Recognition of a corrinoid adenosyltransferase by a nanobody

The target is a corrinoid adenosyltransferase from Flavobacteriales, or possibly one domain of it. The site considered here combines the N-terminal loop and short strands with several helices and their neighboring loops.

Target sequence: MRIYTRTGDDGTTSLFGGQRISKDDLRIEAYGTLDELNVCLGALGSHAVVAESSDLSFLRSVQSDVFSWGSHLATTDPKMIQHLPEVPGGRVAEMEAWMDEKNEALEPLTQFLLPGGHLAIADAHACRVVCRRAERRVISLANSTDVPEGLVAYLNRLSDVFFVWSRVLHKALDVPEIPWESTP

Starting nanobody: QVQLVESGGGSVQAGGSLRLSCAASGVIFSIIFMGWFRQAPGKQREFVAAINVPYGSTYYADSVKGRFTITRDNAKNTMYLQMDSLKPEDTAVYYCNALVRRGSYDNENYWGQGTQVTVSS

Backbone model:
Amino acid sequence: MRIYTRTGDDGTTSLFGGQRISKDDLRIEAYGTLDELNVCLGALGSHAVVAESSDLSFLRSVQSDVFSWGSHLATTDPKMIQHLPEVPGGRVAEMEAWMDEKNEALEPLTQFLLPGGHLAIADAHACRVVCRRAERRVISLANSTDVPEGLVAYLNRLSDVFFVWSRVLHKALDVPEIPWESTP
Amino acid sequence: QVQLVESGGGSVQAGGSLRLSCAASGVIFSIIFMGWFRQAPGKQREFVAAINVPYGSTYYADSVKGRFTITRDNAKNTMYLQMDSLKPEDTAVYYCNALVRRGSYDNENYWGQGTQVTVSS
């Protein structure tokens, strides 16, 4: 069995039902950025400090969500798009509860922070910024077609999760946060 | 090589029922959608029903909503279409379709050979 088919060598890909579109279409850009986000989530989850924590199952549920959201972008049929399942009303609230719980153990933030200090922390920030780009691509697509209801709100909240997670990792790894300082 | 094999077609009188099956084999990538399309003689192929595999959500053409039910058995990688209250207008060749994600940007459609459904008055 071959992995490759060569049908996309002309720069096109398929949607459900056989329609082909350009690989650089806004729909594919949004879909591909969600896939890229999922790769970043995988990298974050590969660090022992995350993989051995009670938060791993939460991360995997997010990966499942992101994969499923991307799959819904693989159709242009308005009837299918209109009936896309809502993100369960609990997932965004679950994210908010997760952040509230973690913030109880973190010092109040009064400065901008530079990303880095450890590879796991950098990977959390990569998740954050790729998530923000995925949000922009979905918003761009939404200007010309219907997108899954709740997806923008989901991505907006998820980016905050990774900012908080970066601070959790600084604490768990005993790595100092790096304040941005204006220096002459 | 991905293969989709339909079964369960046949002849039935109006008001009767049939259950179609679509077995997928050779899948080494993620299935995004599975669905049913149909083509009556002299007409274009039309959407009937679909299931989004990751979410489990189902979709139906208006002409079959309330009469047809799509389900999937993940363990057997098999999709079913239960067709109740059949009408002569449902007479067509029914095709199984799967949209498979092969990479970040590459999706491929696979089609079955089709199974005939005939509904007599």

Both chains are numbered sequentially, without an antibody numbering scheme. All structures and binding effects described here are computed, not measured. Each mutant is built on the current lead, initially the starting nanobody, which has no reliably modelled pose.

Per the model, A50K in CDR2 moves binding downward. Neither alanine nor lysine gives a dependable complex, so contacts cannot explain the decline. The starting design stays.

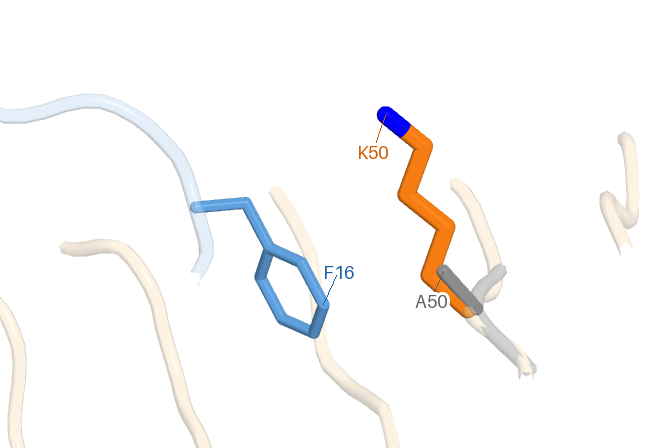
A50K beside target F16, with the old binder laid onto the new pose, the old side chain gray, the new one orange and target residues blue. These views use one predicted model apiece and draw its polar contacts as dashes; the text goes by what most predictions agree on, which may be fewer bonds.

The CDR2 mutant with Y55F and S57T, modelled with the target, is seemingly a stronger binder. A defined pose emerges, with F55 against target S68, H72 and P85, and T57 grazing target H83 and P85. Shedding the tyrosine hydroxyl may suit this partly nonpolar surface, although either mutation could be responsible. Both enter the current lead.

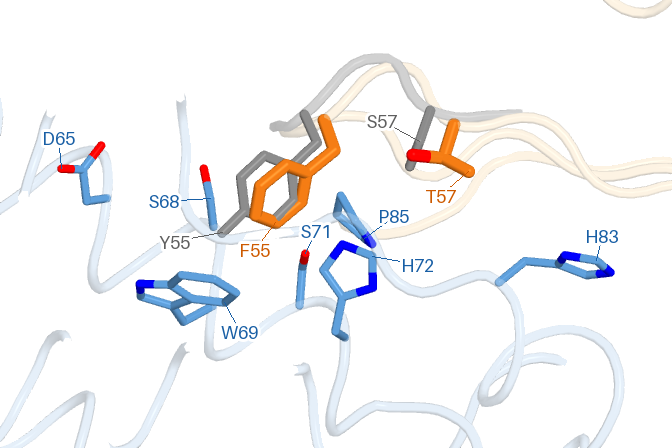
Y55F and S57T among target residues including S68, H72, H83 and P85.

The binder with N52G and F55Y in CDR2 and L99F and E108D in CDR3 is predicted to fall far short of the current lead. Its pose becomes uncertain. Previously, N52 hydrogen-bonds to target S71, F55 rests on the H72 patch, L99 lies against target S14, L15 and F16, and E108 engages target T7 and R20. Shortening polar groups while enlarging packed ones could disturb any of these, and the set is dropped.

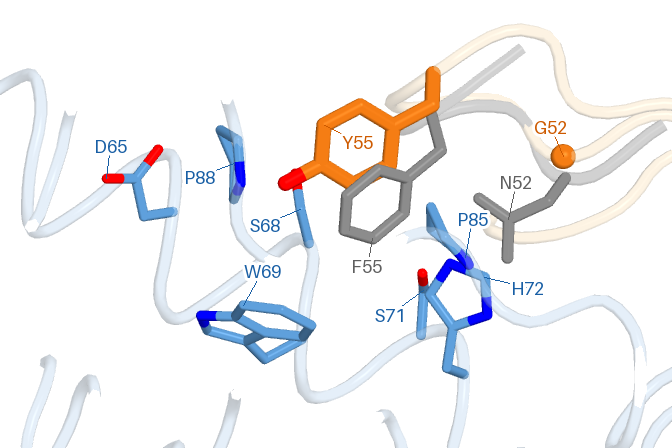
F55Y and N52G near target S68, S71, H72 and P85, with the mutant laid onto the earlier pose.

The computed verdict on S30N in CDR1 with S104M, Y105K and Y110D in CDR3 is greatly reduced binding. In the current lead, S30 touches target F67, S104 hydrogen-bonds to target D35, Y105 packs against target K23, I28 and G32, and Y110 brushes target T5. No trustworthy pose survives. A lysine beside target K23 might be repelled, but its effect is not isolated. None is retained.

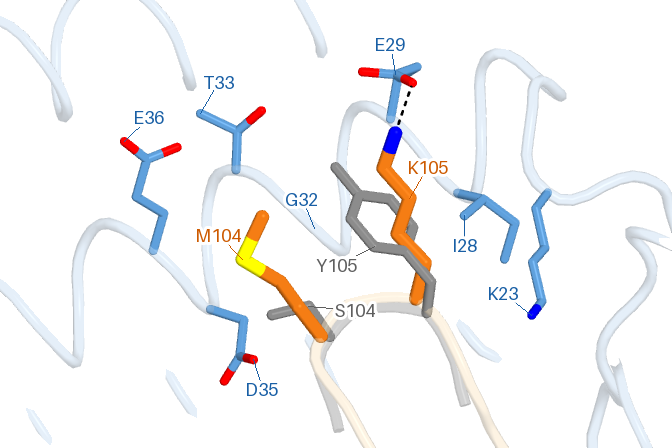
Y105K and S104M near target K23, I28, G32 and D35.

Computationally, the binder carrying P54G in CDR2 compares very favorably with the current lead, and replaces it. Proline packs against target F67, S68 and S71, whereas glycine makes a backbone hydrogen bond to target H72. Its flexibility and free amide NH plausibly let the loop settle differently. Binder N52 gains a bond to the target S71 backbone and framework F47 reaches target D77 and M80, although binder N109 loses its bonds to target G17 and G18.

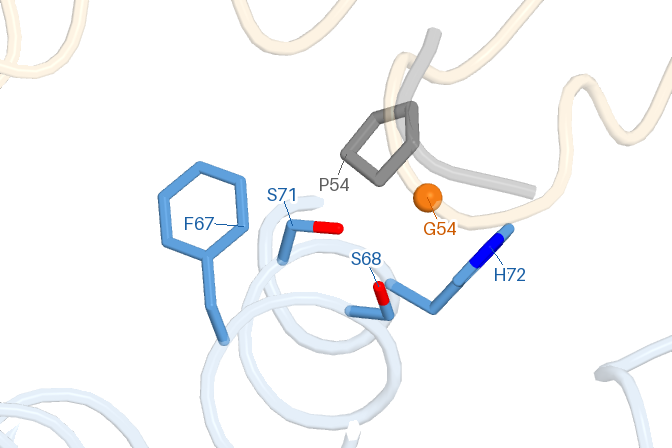
P54G beside target F67, S68, S71 and H72.

Following F33I in CDR1 and R102L, S104A and E108K in CDR3, the target is expected to be bound far worse than by the current lead. The mutations remove a ring seated among target F16, A74, T75 and M80, along with side chains that hydrogen-bond to target I3, D35, T5 and T7. The complex is no longer well defined, no single loss can be blamed, and the lead stands.

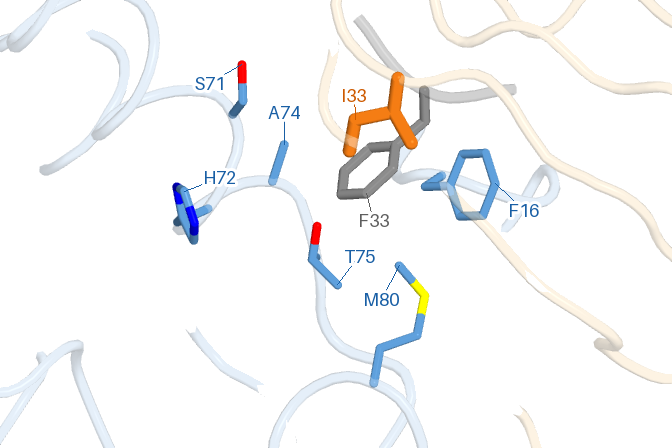
F33I among target residues including F16, A74, T75 and M80.

Per the model, binding drops sharply after F33Y and M34I in CDR1. F33 occupies its largely hydrophobic pocket beforehand, while M34 only skims target F16. The mutant lacks a reliable pose to show which change matters, and is discarded.

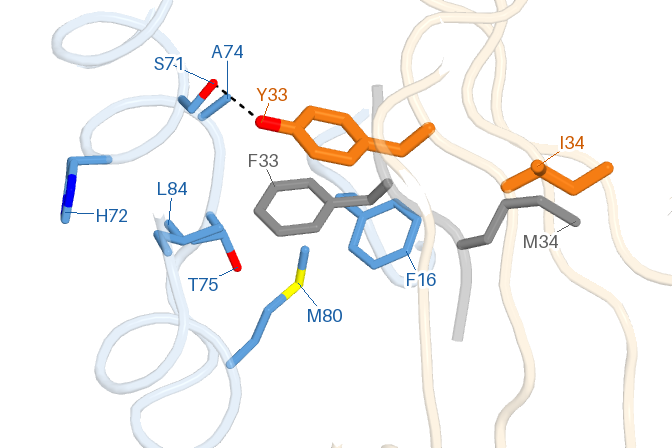
F33Y and M34I near target F16, A74, T75 and M80.

Modelled with the target, the mutant pairing F33Y with R101I in CDR3 appears a much weaker binder. Y33 still meets target F16, A74 and M80, but no longer T75. Isoleucine cannot keep the salt bridge from R101 to target D35 and lies against target F67 instead. Both changes may contribute, and neither is kept.

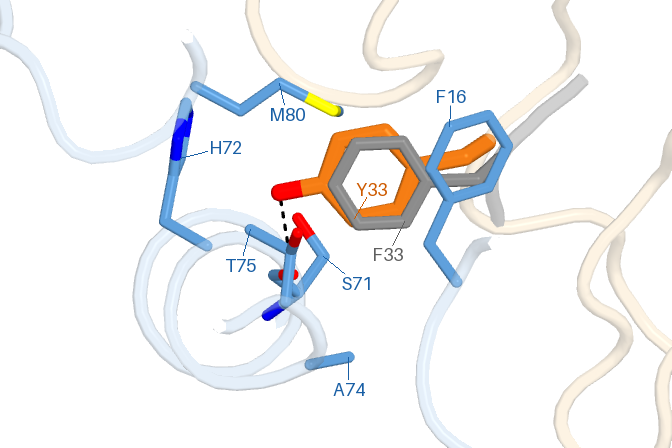
F33Y beside target F16, A74, T75 and M80.

The binder with F33Y alone is predicted to underperform the current lead. Tyrosine retains the pocket contacts and even hydrogen-bonds to the target H72 backbone. However, binder Y59 loses its hold on H72, and F55 leaves target P85. Accommodating the hydroxyl seems to unsettle neighboring contacts, so phenylalanine stays.

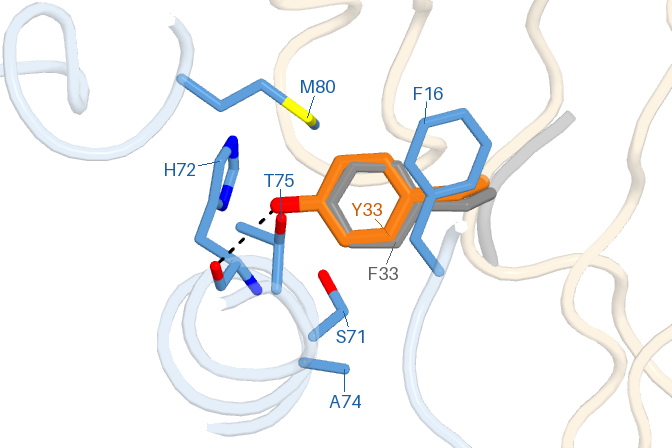
F33Y with target F16, H72, A74, T75 and M80.

For R102I in CDR3, the computed verdict is reduced binding. Arginine hydrogen-bonds to the target I3 backbone and packs on Y4, while isoleucine merely grazes target T5. A long, polar side chain probably suits this stretch of backbone better, and R102 remains.

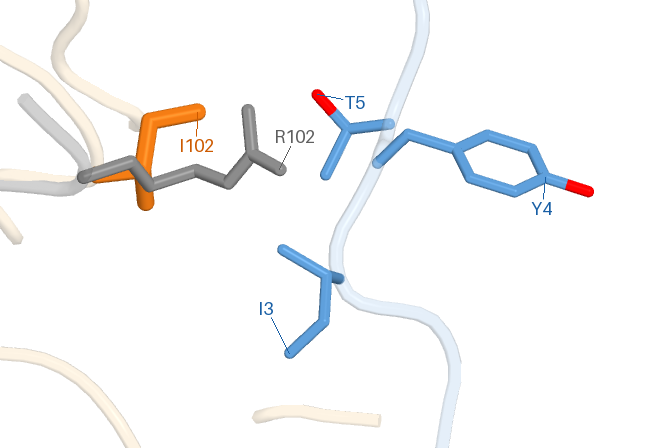
R102I near target I3, Y4 and T5.

Computationally, the binder carrying S30G and M34I in CDR1, F55W in CDR2 and Y105M in CDR3 compares favorably with the current lead. Like phenylalanine, W55 packs on target S68 and W69, but it trades P85 for D65, H72 and P88 and hydrogen-bonds to D65. The broad indole with its NH donor is a plausible source of the gain, though it is not tested alone. Position 30 has no steady contact either way, and position 34 still skims target F16. M105 gives up tyrosine's contacts with target T13 and I28 and only brushes Y31 and D35, while binder S104 loses its bond to D35. All four mutations carry forward.

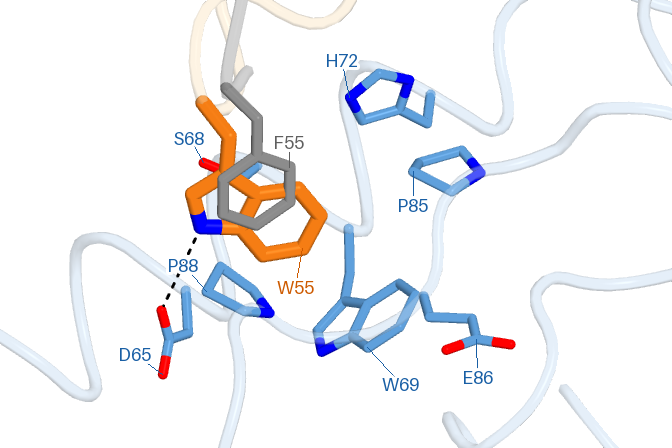
F55W among target residues including D65, S68, W69, H72 and P88.

Following F33E in CDR1, the target is expected to be bound much more weakly. Glutamate keeps contact with target F16 and hydrogen-bonds to T75, but forfeits the packing on H72, A74 and M80. One polar bond seems poor compensation for placing a charge in this pocket, and the lead is unchanged.

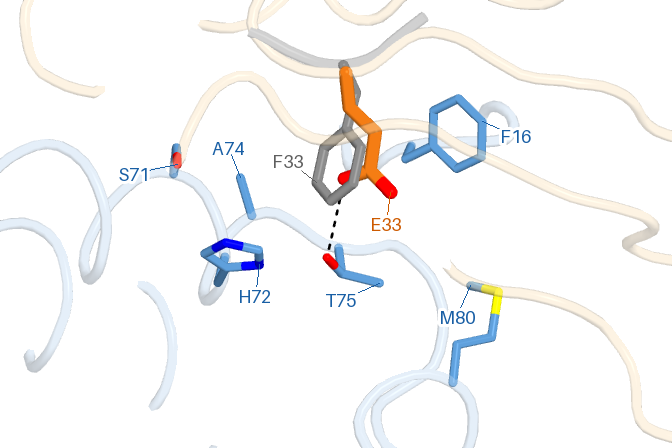
F33E beside target F16, H72, A74, T75 and M80.

Per the model, I32V and G35M in CDR1 move binding steeply downward. I32 only lightly touches target F67, S71 and A74, and G35 does the same with target F16. Such slight contacts do not explain the loss of a defined pose, though methionine may crowd a space that glycine leaves open. The pair is rejected.

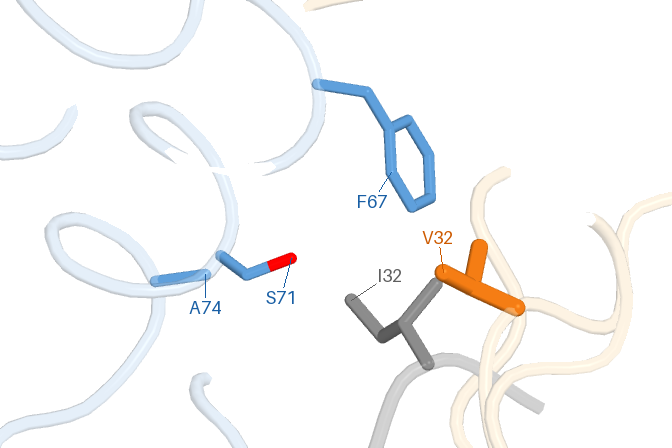
I32V near target F67, S71 and A74.

The mutant with V27K, I34Y and G35P in CDR1 and L99Y in CDR3 appears, when modelled, to be a far weaker binder. V27 originally packs on target M1, and the other three lie near target F16, with L99 also covering S14 and L15. Added bulk or a constrained backbone may spoil this fit, but no dependable pose remains to confirm it. The lead stands.

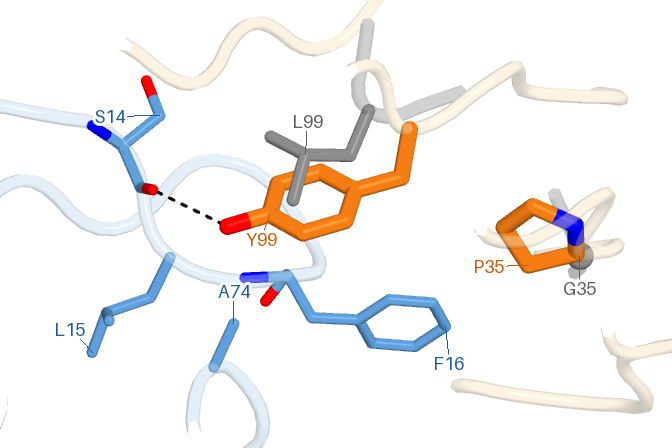
L99Y and G35P near target S14, L15, F16 and A74.

The binder with Y59F in CDR2 and R101N in CDR3 is predicted to trail the current lead. F59 still packs on target H72 and M80 and exchanges L84 for Q82, but lacks the hydroxyl that bonds to H72. N101 replaces a glancing contact with target F67 by a hydrogen bond to target Y31. Binder F33 and G54 also lose touch with H72, suggesting that its network matters more than the new bond. Neither mutation is adopted.

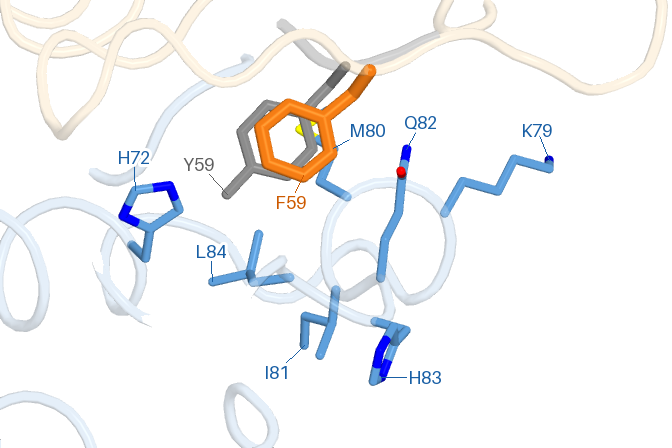
Y59F near target residues including H72, M80, Q82 and L84.

The computed verdict on N97V and R102M in CDR3 is much poorer binding. Valine preserves packing on target F16 but cannot make asparagine's hydrogen bond to the G17 backbone. M102 touches target I3 as well as the T5 that arginine contacts here, while binder G54 loses its bond to target H72. Extra nonpolar contact apparently fails to offset the polar losses, and the pair is dropped.

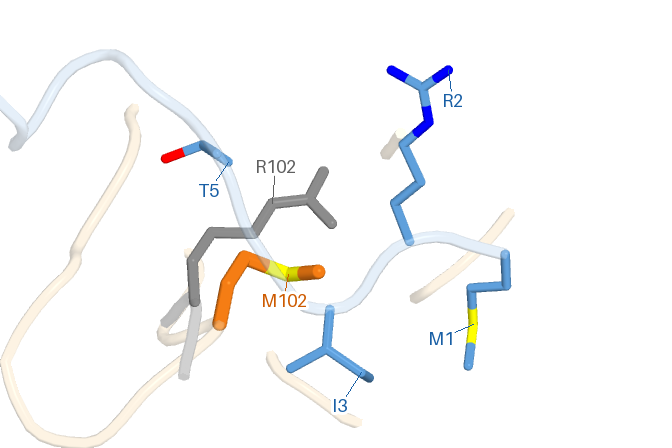
R102M beside target M1, R2, I3 and T5.

Computationally, the binder carrying E108L in CDR3 compares unfavorably with the current lead and is set aside. Glutamate hydrogen-bonds to target T5 and T7, whereas leucine only packs against them. These threonines seem to prefer a hydrogen-bond acceptor.

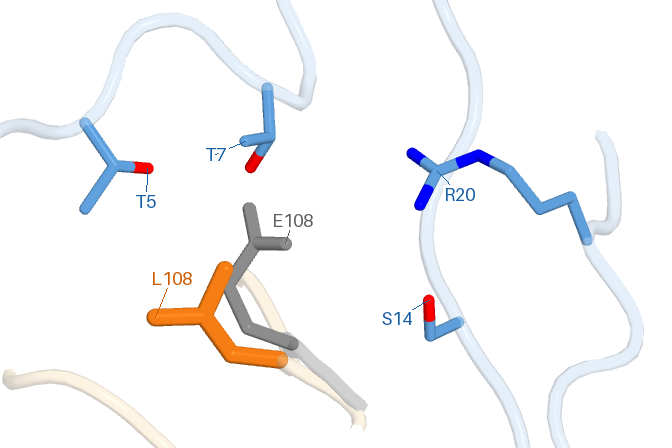
E108L near target T5, T7, S14 and R20.

The best design overall differs from the start by S30G, M34I, P54G, Y55W, S57T and Y105M. It has a confidently modelled interface and is predicted to bind far better.

Final nanobody: QVQLVESGGGSVQAGGSLRLSCAASGVIFGIIFIGWFRQAPGKQREFVAAINVGWGTTYYADSVKGRFTITRDNAKNTMYLQMDSLKPEDTAVYYCNALVRRGSMDNENYWGQGTQVTVSS

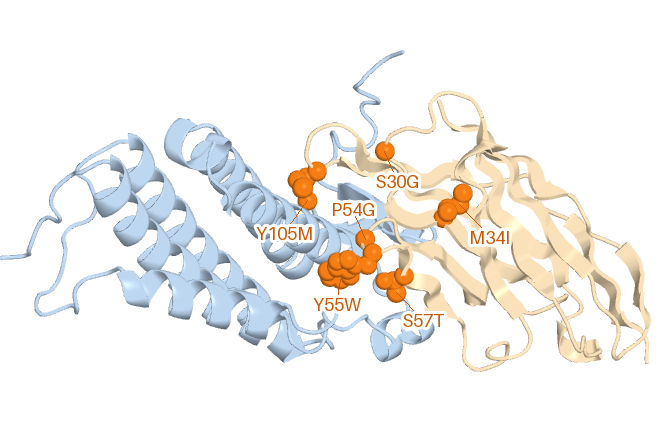
The final complex, with the target pale blue, the binder pale orange and side chains that differ from the start as orange spheres.

The predictions favor an interface built around target F16 and H72. Binder F33 bridges the two and does best as a plain aromatic ring, while F37, F47, A50 and L99 also surround F16. Target H72 takes hydrogen bonds from binder N52, Y59 and the backbone at 54, where glycine is strongly preferred to proline. The best design puts tryptophan at 55, spanning target D65 to P88. Toward the target's N-terminus, the predictions favor polar side chains: arginine at 102, glutamate at 108 for T5 and T7 and, less certainly, asparagine at 97 for the G17 backbone. They disfavor a hydroxyl or charge at 33 and nonpolar replacements at 102 and 108, and combined mutations caution against enlarging G35 or L99.